Scientist: The target is the bacterial protein UPF0102 CSB21_02265, possibly one domain of it: MNFFNKGLKAERFASGFLKKKGYKILETNFSSKFGEIDIIAKESDILCFIEVKYRKNRDFGLPEEFVDLRKQKKIIKTALYYLFVKNQDNINIRFDIVAVEKDLKGNFKARLIRNGFEADIE
The starting design, a 74-residue minibinder: QEKKDEEAEAIDEFFDAVIIFLLKLYFKVKKIYRKATDPEEKKKLEELLKILTDLLIIMIALDEIFEAARKIAQ

Co-folded model of the target and the binder:
């Protein structure tokens, strides 16, 4: 019926999953004119910009953690904007992916991909 | 002339490109600043960072003003 509801539940599940992994959630659904970031969190001293990938079907030829280049660029631009407006400097950053899917029983499962893509910020 | 959507899109893309360019430059200079050890070099880099910050603030503000002006005209 409404795929929006499944996506929202997947993001909520990803947040709980990350907390169990020791992440401290700072913000969810950060928006800018350049794009959106699903979850911004810290793991130790690393500021992580996290994309939640909800896999409804297995895209032929693509791994489940794949985030296309257009989406990567939007996330990177939004992260740059975040760092500037939050006056963040001298901090290590990383871009992570949480792949979420439902099993046959309808239960969410998640997999964390640290450093899922790199930014060409320098 | 009947649809100026292409011109509005081009203006938006121009502001986005300039802001992103300045953001990338700002953080690149910050990285150099953090690695610099010469006090005189660090002082020059601080001045450059201040200029980039001022430019970014101005560009973001202008972008917001143009977006608001378009909404009012619509």
């Amino acid at each position: 019926m409404n795929f929006f509801n499944k996506g929202l539940k997947a993001e909520r599940f990803a947040s709980g999953f990350l907390k169990k992994k020791g992440y401290k959630i700072l913000e969810t659904n950060f928006s800018s004119k350049f794009g959106e970031i699903d979850i911004i969190a810290k793991e130790s001293d690393i500021l992580c910009f996290i994309e939640v990938k909800y896999r409804k079907n297995r895209d032929f030829g693509l791994p489940e953690e794949f985030v296309d280049l257009r989406k990567q660029k939007k996330i990177i631009k939004t992260a740059l904007y975040y760092l500037f407006v939050k006056n963040q400097d001298n901090i290590n950053i990383r871009f992570d992916i949480v792949a979420v899917e439902k099993d046959l029983k309808g239960n969410f499962k998640a997999r964390l991909i640290r450093n899922g893509f790199e930014a060409d910020i320098e | 002339q009947e649809k100026k959507d292409e011109e509005a899109e081009a203006i938006d893309e121009f502001f986005d490109a300039v802001i992103i360019f300045l953001l990338k430059l700002y953080f690149k200079v910050k990285k150099i600043y953090r690695k610099a050890t010469d006090p005189e070099e660090k002082k020059k880099l601080e001045e450059l960072l201040k200029i980039l910050t001022d430019l970014l603030i101005i560009m973001i503000a202008l972008d917001e003003i143009f977006e608001a002006a378009r909404k009012i005209a619509q």
Every structure here, and every shift in binding, is a computed prediction, not a measurement.

Scientist: Trial 1 combines three replacements in the binder: L23F and F27H on helix 1, and L56K on helix 2. How would they change the interaction with the target?

Colleague: They are predicted to weaken it greatly, so the starting design remains the working design. There, L23 packs against the target's L80 and F84, F27 against L80, L83 and F84, and L56 against F84. The variant gives no reliable pose, so its new contacts can't be read. Placing a charged lysine and a polar histidine against such a greasy patch may be part of the problem, but the trial can't say which replacement does the harm.

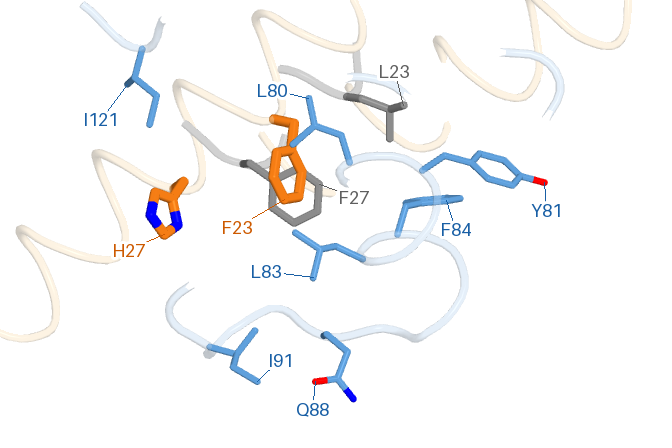
Close-up of L23F and F27H near target residues L80, L83 and F84, with old side chains gray, new ones orange and the target blue. In every panel, a dashed line is a polar contact in that particular model; the text follows the consensus of the predictions, so the two can differ.

Scientist: Trial 2 is K30R on helix 1 with K50Q on helix 2. Would you expect the pair to loosen this binder's hold on the target?

Colleague: No, the predicted hold is about unchanged, and the working design stays. K30 packs on the target's D89 and forms a salt bridge with it. R30 keeps both and adds a hydrogen bond to N87, while the binder's R34 also gains a salt bridge to D89. Position 50 has no steady contact before or after. Arginine carries the same positive charge as lysine, which probably explains why little is lost.

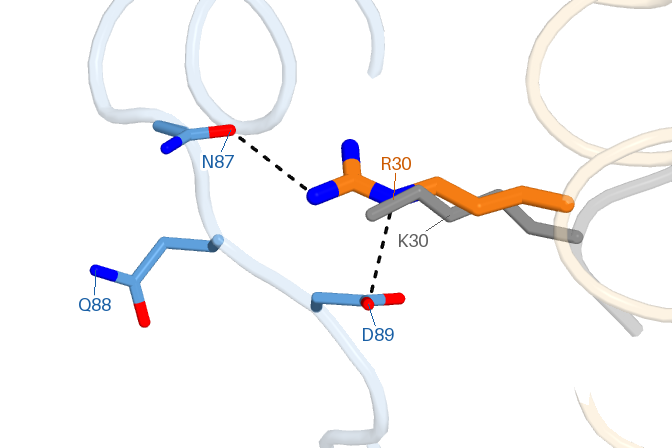
Close-up of K30R beside target residues N87 and D89.

Scientist: Trial 3 is K28P on helix 1 and D63I on helix 2. What is the direction of any change in binding?

Colleague: Downward: binding is predicted to deteriorate, and the pair is dropped. K28 packs on the target's E122, and its side chain hydrogen-bonds to that residue's backbone; P28 makes no steady contact. D63 has a salt bridge with the target's K33, whereas I63 only grazes F34. Neither newcomer has a charge, so the lost polar contacts are a likely cause, though the two effects can't be separated.

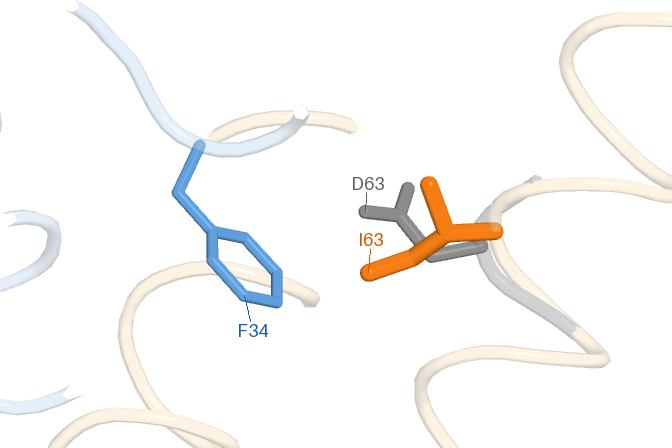
Close-up of D63I near target residue F34, with the old binder laid onto the new pose.

Scientist: Trial 4 is K31R on helix 1 and I57N on helix 2. Does the variant gain or lose affinity compared with the working design?

Colleague: It gains affinity, according to the predictions, and becomes the new working design. K31 had no steady contact; R31 lightly touches the target's D89 and E122. Position 57 touches nothing steadily either way. Elsewhere, F27 now packs on D89, R34 forms a salt bridge with D89, and I60 packs on K33, while K30 gives up its salt bridge to D89. A positive side chain near two acidic residues is a plausible help, but I57N hasn't been tested apart from it.

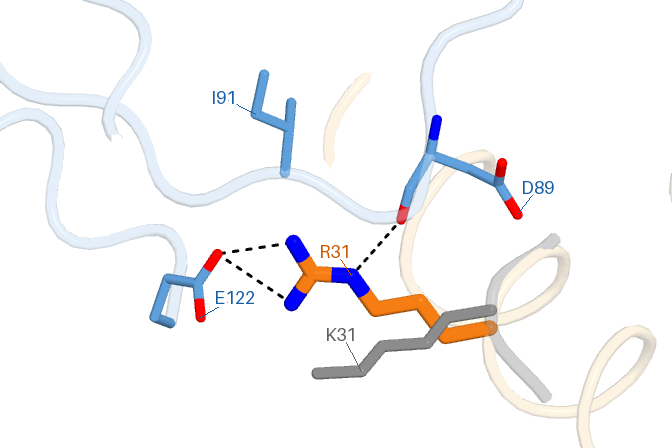
Close-up of K31R near target residues D89 and E122, with the old binder laid onto the new pose.

Scientist: Trial 5 returns to helix 1 with F27H and K30F. How would they change the interaction?

Colleague: They would weaken it severely, by prediction, so the working design stands. H27 still packs on the target's L80, L83 and F84, and its side chain hydrogen-bonds to the backbone of L80, but it loses F27's contact with D89. F30 still packs on D89 but loses K30's hydrogen bond to N87. The binder's E64 also loses a salt bridge with K33. Replacing a positive side chain with a neutral one beside acidic D89 may contribute; the shares of the two replacements remain unknown.

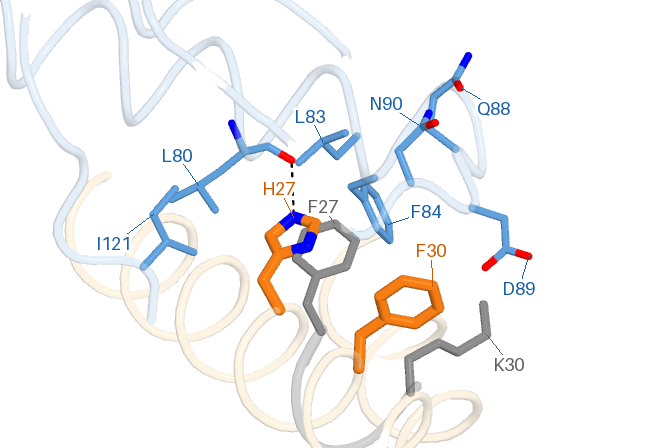
Close-up of F27H and K30F near target residues L80, L83, F84 and D89.

Scientist: Trial 6 is K24R with F27N, both on helix 1. Would you expect this to loosen the hold?

Colleague: Yes, it is predicted to loosen, and the working design doesn't change. R24 keeps K24's packing on the target's L80, loses I121, and gains a side-chain hydrogen bond to the backbone of D120. N27 makes only light contact with L80, L83 and I121, where F27 packed on L80, L83, F84 and D89. The binder also shifts: D16 trades K77 for K33 and F34, I20 gains F34, and K30 loses its hydrogen bond to N87. Asparagine is small and polar, so it probably fills a greasy site poorly.

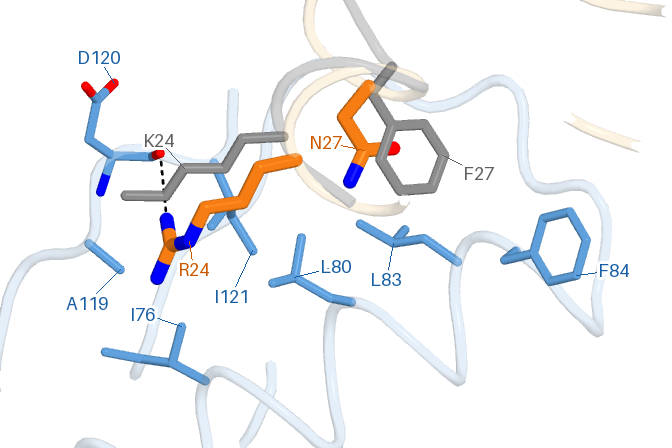
Close-up of K24R and F27N near target residues L80, L83, F84, D120 and I121.

Scientist: Trial 7 has three replacements: D16E on helix 1, then I60V and D63S on helix 2. Which way does binding move?

Colleague: Upward: binding is predicted to improve, and all three are carried forward. D16 had salt bridges with the target's K74 and K77; E16 keeps the one to K77 and packs on F34. V60 swaps I60's packing on K33 and F34 for a light touch on Y81. S63 lightly touches K33, where D63 had no steady contact in this working design. The pose shifts too: I20 gains F34 and R31 gains E122, while K24 loses I121, F27 loses D89 and E64 loses K33. Glutamate preserves the negative charge facing lysine, but the gain belongs to the trio.

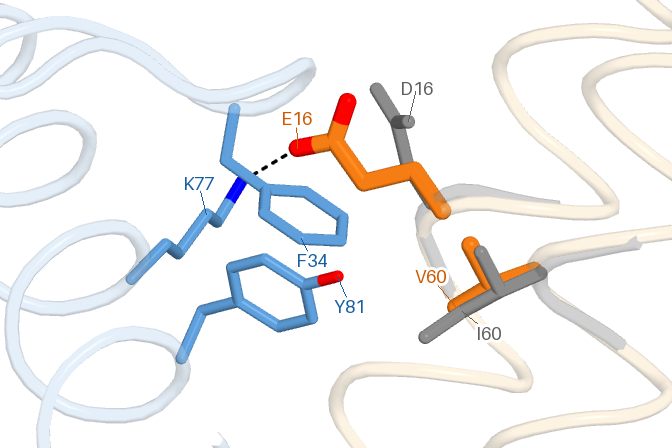
Close-up of D16E and I60V near target residues F34, K77 and Y81, with the old binder laid onto the new pose.

Scientist: Trial 8 is A36G, in the loop between the helices, and L56I on helix 2. Does this variant gain or lose affinity?

Colleague: It gains affinity in the predictions and becomes the working design. The contacts don't explain why. Position 36 touches nothing steadily before or after, and I56 packs on the target's F84 just as L56 did. What can be said is that isoleucine keeps a greasy side chain against that aromatic ring.

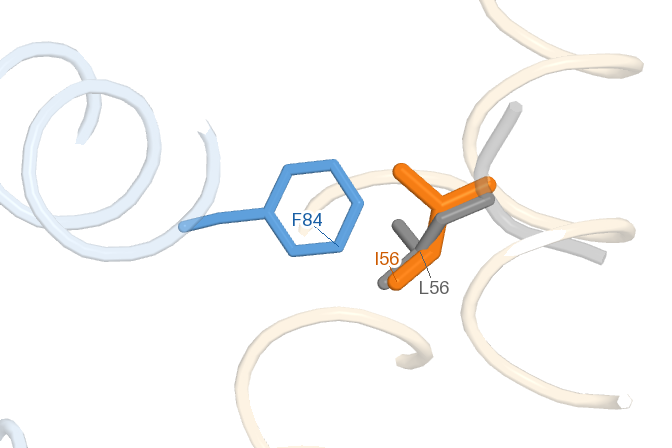
Close-up of L56I beside target residue F84.

Scientist: Trial 9 is L23M and F27Y on helix 1, with I56M on helix 2. How would these change the interaction?

Colleague: They are expected to weaken it greatly, so none is kept. Before the change, L23 packs on the target's L80, Y81 and F84, F27 on L80, L83 and F84, and I56 on F84. The variant again lacks a trustworthy pose, so there are no new contacts to compare. The replacements look mild, yet tyrosine does bring a polar hydroxyl into a greasy site. That is only a possible factor, and the three can't be told apart.

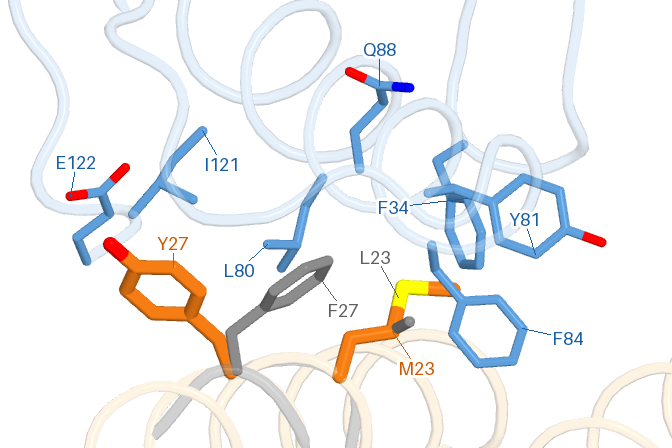
Close-up of F27Y and L23M near target residues L80, Y81 and F84, with the variant laid onto the earlier design's pose.

Scientist: Trial 10 is I20V and K24H, both on helix 1. Would they loosen the binder's hold?

Colleague: No, the hold is predicted to be about the same, and the working design stays. V20 packs on the target's F34 and K77 exactly as I20 does, which fits one greasy side chain standing in for another. K24 only brushes L80, and H24 packs on it more firmly, without a predicted benefit.

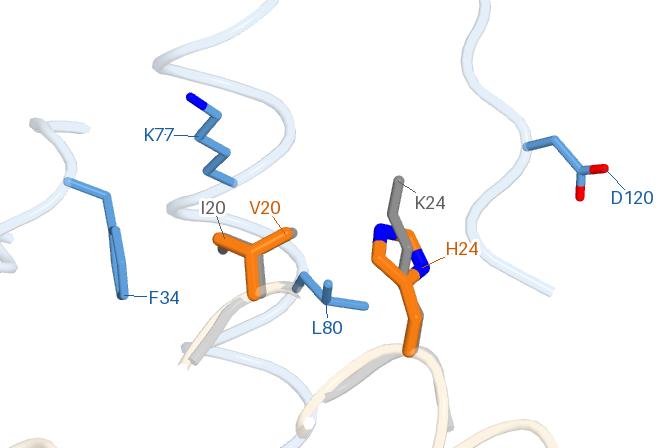
Close-up of I20V and K24H near target residues F34, K77 and L80.

Scientist: Trial 11 is Y26L and R31E on helix 1, plus S63T on helix 2. What direction does binding take?

Colleague: Downward, by prediction, and the working design is retained. L26 still packs on the target's F84, as Y26 did. R31's light contact with I121 and E122 disappears with E31. S63 hydrogen-bonds to K33 and packs on it, while T63 only grazes it. L23 also loses Y81. Putting a negative side chain near acidic E122 is a likely liability, though the other two replacements may matter as well.

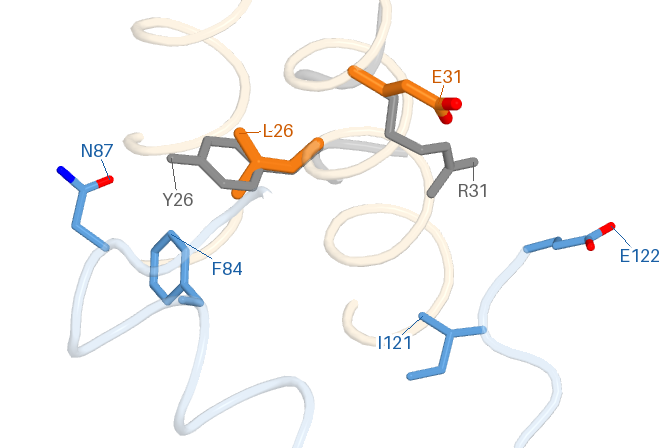
Close-up of Y26L and R31E near target residues F84, I121 and E122.

Scientist: Trial 12 is V18T and K35E on helix 1. Does the variant gain or lose affinity?

Colleague: Neither; affinity is predicted to be about conserved, and the working design stays. Neither position has a steady contact with the target before or after. That probably explains why even reversing the charge at 35 costs little.

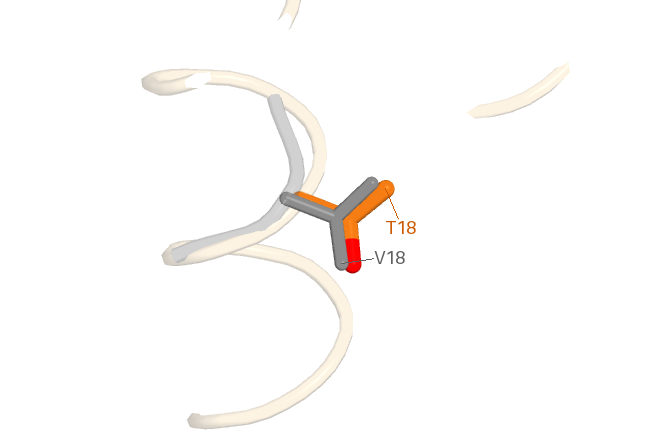
Close-up of V18T, with no target residue close enough to be drawn.

Scientist: Trial 13 pairs E9D with K24H, both on helix 1. How would that change the interaction?

Colleague: It likely wouldn't, according to the predictions, so nothing is carried forward. Position 9 has no steady contact either way, and aspartate keeps glutamate's charge. H24 again packs on the target's L80, where K24 only touches it lightly. The added packing brings no visible gain.

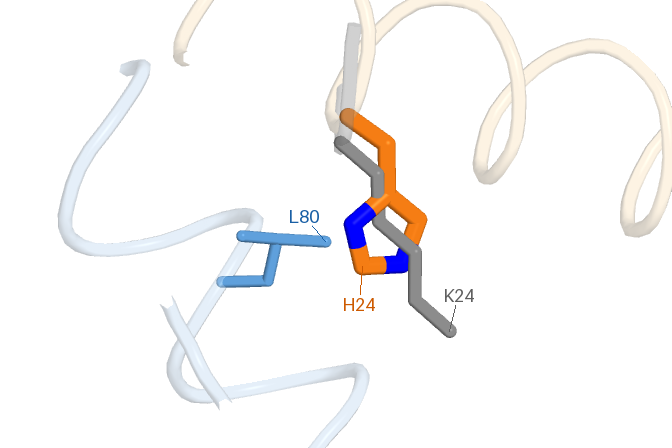
Close-up of K24H beside target residue L80.

Scientist: Trial 14 is E40M and E64A on helix 2. Would you expect a looser hold?

Colleague: No, the predicted hold is essentially unchanged, and the working design stays. Neither glutamate has a steady contact with the target now, and neither M40 nor A64 makes one. E64 did pair with K33 in an earlier working design, but that contact had already gone, so there was probably little to lose.

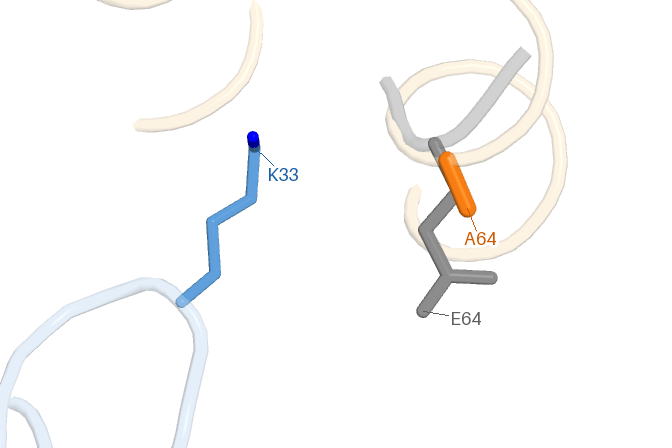
Close-up of E64A near target residue K33.

Scientist: Trial 15 is K24H on helix 1 with I58T on helix 2. Any directional change?

Colleague: No directional change is predicted, and the working design stays. H24 packs on the target's L80 in place of K24's light touch. Position 58 has no steady contact before or after, so exchanging a greasy side chain for a polar one there probably leaves the interface alone.

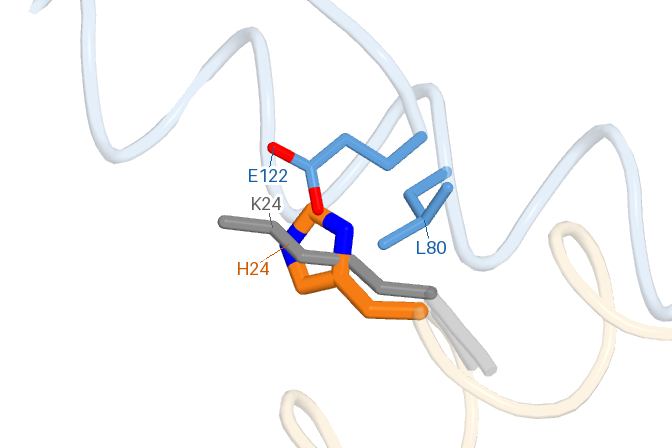
Close-up of K24H near target residues L80 and E122.

Scientist: Trial 16 is K3L and K24H, both on helix 1. Is affinity gained or lost?

Colleague: Neither; it is predicted to hold about level, with the working design kept. Position 3 has no steady contact as lysine or leucine. H24 once more packs on the target's L80. Histidine looks tolerated at 24, but not better than lysine.

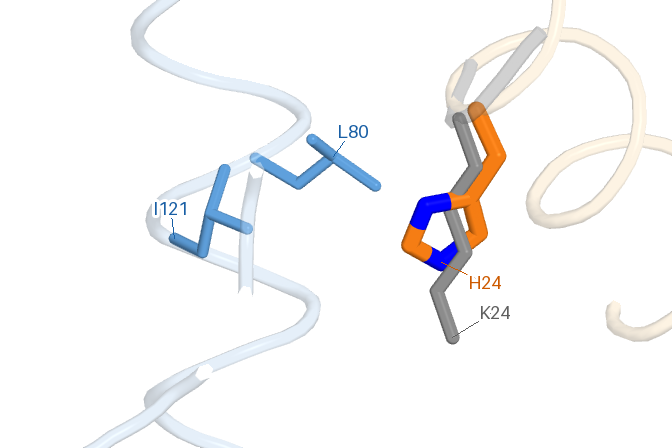
Close-up of K24H near target residues L80 and I121.

Scientist: Trial 17 is L23I and R34Y on helix 1, with E64P on helix 2. How would they change the interaction?

Colleague: They would weaken it, by prediction, and they are set aside. I23 keeps the target's L80 and Y81 but loses F84. R34 has a salt bridge with D89 and packs on N90; Y34 has no steady contact. Position 64 has none either way, while K24 gains packing on L80. Tyrosine can't replace arginine's positive charge near D89, a likely part of the loss, but no single replacement is isolated.

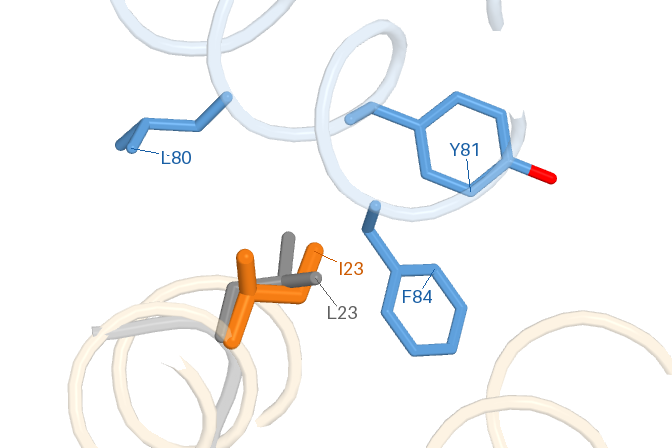
Close-up of L23I near target residues L80, Y81 and F84.

Scientist: Trial 18 is K30P on helix 1 and T53I on helix 2. Does the hold loosen?

Colleague: Yes, it is predicted to loosen, and the working design remains. K30 hydrogen-bonds to the target's N87, packs on D89 and forms a salt bridge with it; P30 keeps none of this. I53 still packs on F84, as T53 did, but S63 loses its packing on K33. Losing the positive charge opposite D89 is the likeliest reason the contacts offer, with T53I's share unresolved.

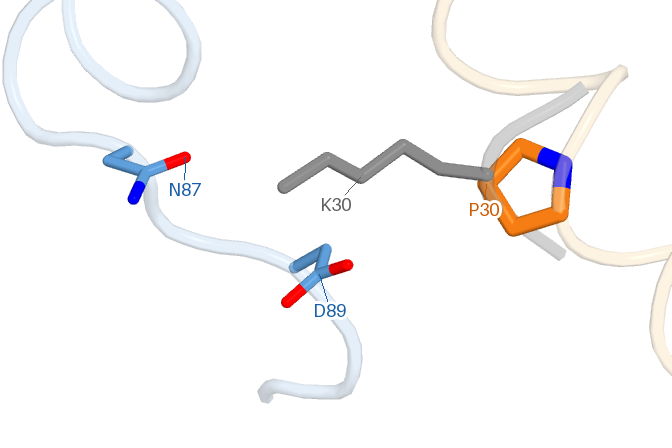
Close-up of K30P near target residues N87 and D89.

Scientist: Trial 19 is I19W and K30R on helix 1, with I56W on helix 2. Which way does binding go?

Colleague: Sharply downward in the predictions, so the working design is kept. W19 packs on the target's K33 as well as F34, and W56 adds F34 and Y81 to F84. R30 keeps all of K30's contacts with N87 and D89. Against that, L23 loses Y81 and S63 loses its packing on K33. More contact clearly isn't enough here. The tryptophans may be too bulky, but the trial doesn't separate them.

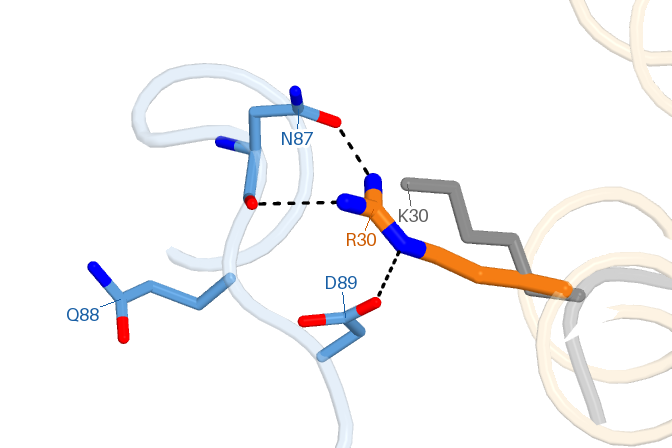
Close-up of K30R near target residues N87 and D89.

Scientist: So which design is the overall best?

Colleague: The one from trial 8, predicted to bind far better than the start. It carries D16E, K31R, A36G, L56I, I57N, I60V and D63S: QEKKDEEAEAIDEFFEAVIIFLLKLYFKVKRIYRKGTDPEEKKKLEELLKILTDLINIMVALSEIFEAARKIAQ

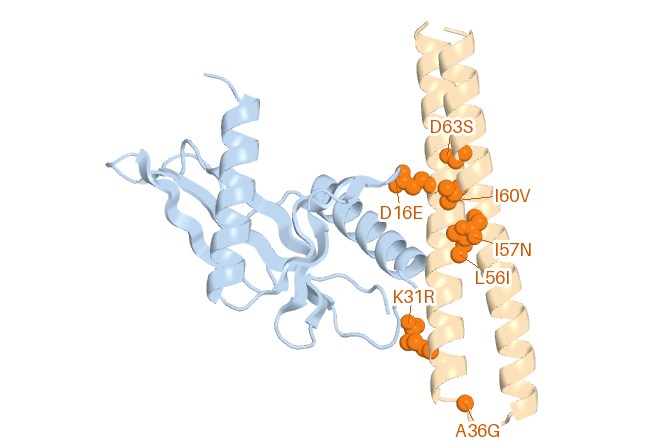
The whole final complex, with the target pale blue, the binder pale orange and the side chains that differ from the start shown as orange spheres.

Scientist: What does this target want from a binder?

Colleague: The predictions favor a greasy center with charges matched around it. Binder positions 23, 27 and 56 face the target's L80, Y81, L83 and F84. Leucine at 23 and phenylalanine at 27 are the safest choices: every replacement tried at either came in a losing combination. At 56, isoleucine is favored; lysine, methionine and tryptophan all appeared in large losses. I19 and I20 cover F34, and valine is tolerated at 20. Y26 and T53 add packing on F84.

Around that center, keep positive side chains at 30 and 34 for D89. Arginine at 30 was neutral in one trial, while phenylalanine and proline there accompanied losses. Arginine at 31 suits the acidic edge near E122 better than glutamate seems to. An acid at 16 answers K77, and a small polar serine at 63 meets K33.

Avoid polar or oversized side chains in the center and lost or reversed charges at the edge. Most of these replacements were tested together, so the blame for any one of them stays provisional. Positions without steady contact, such as 9, 18 and 35, look freer to vary.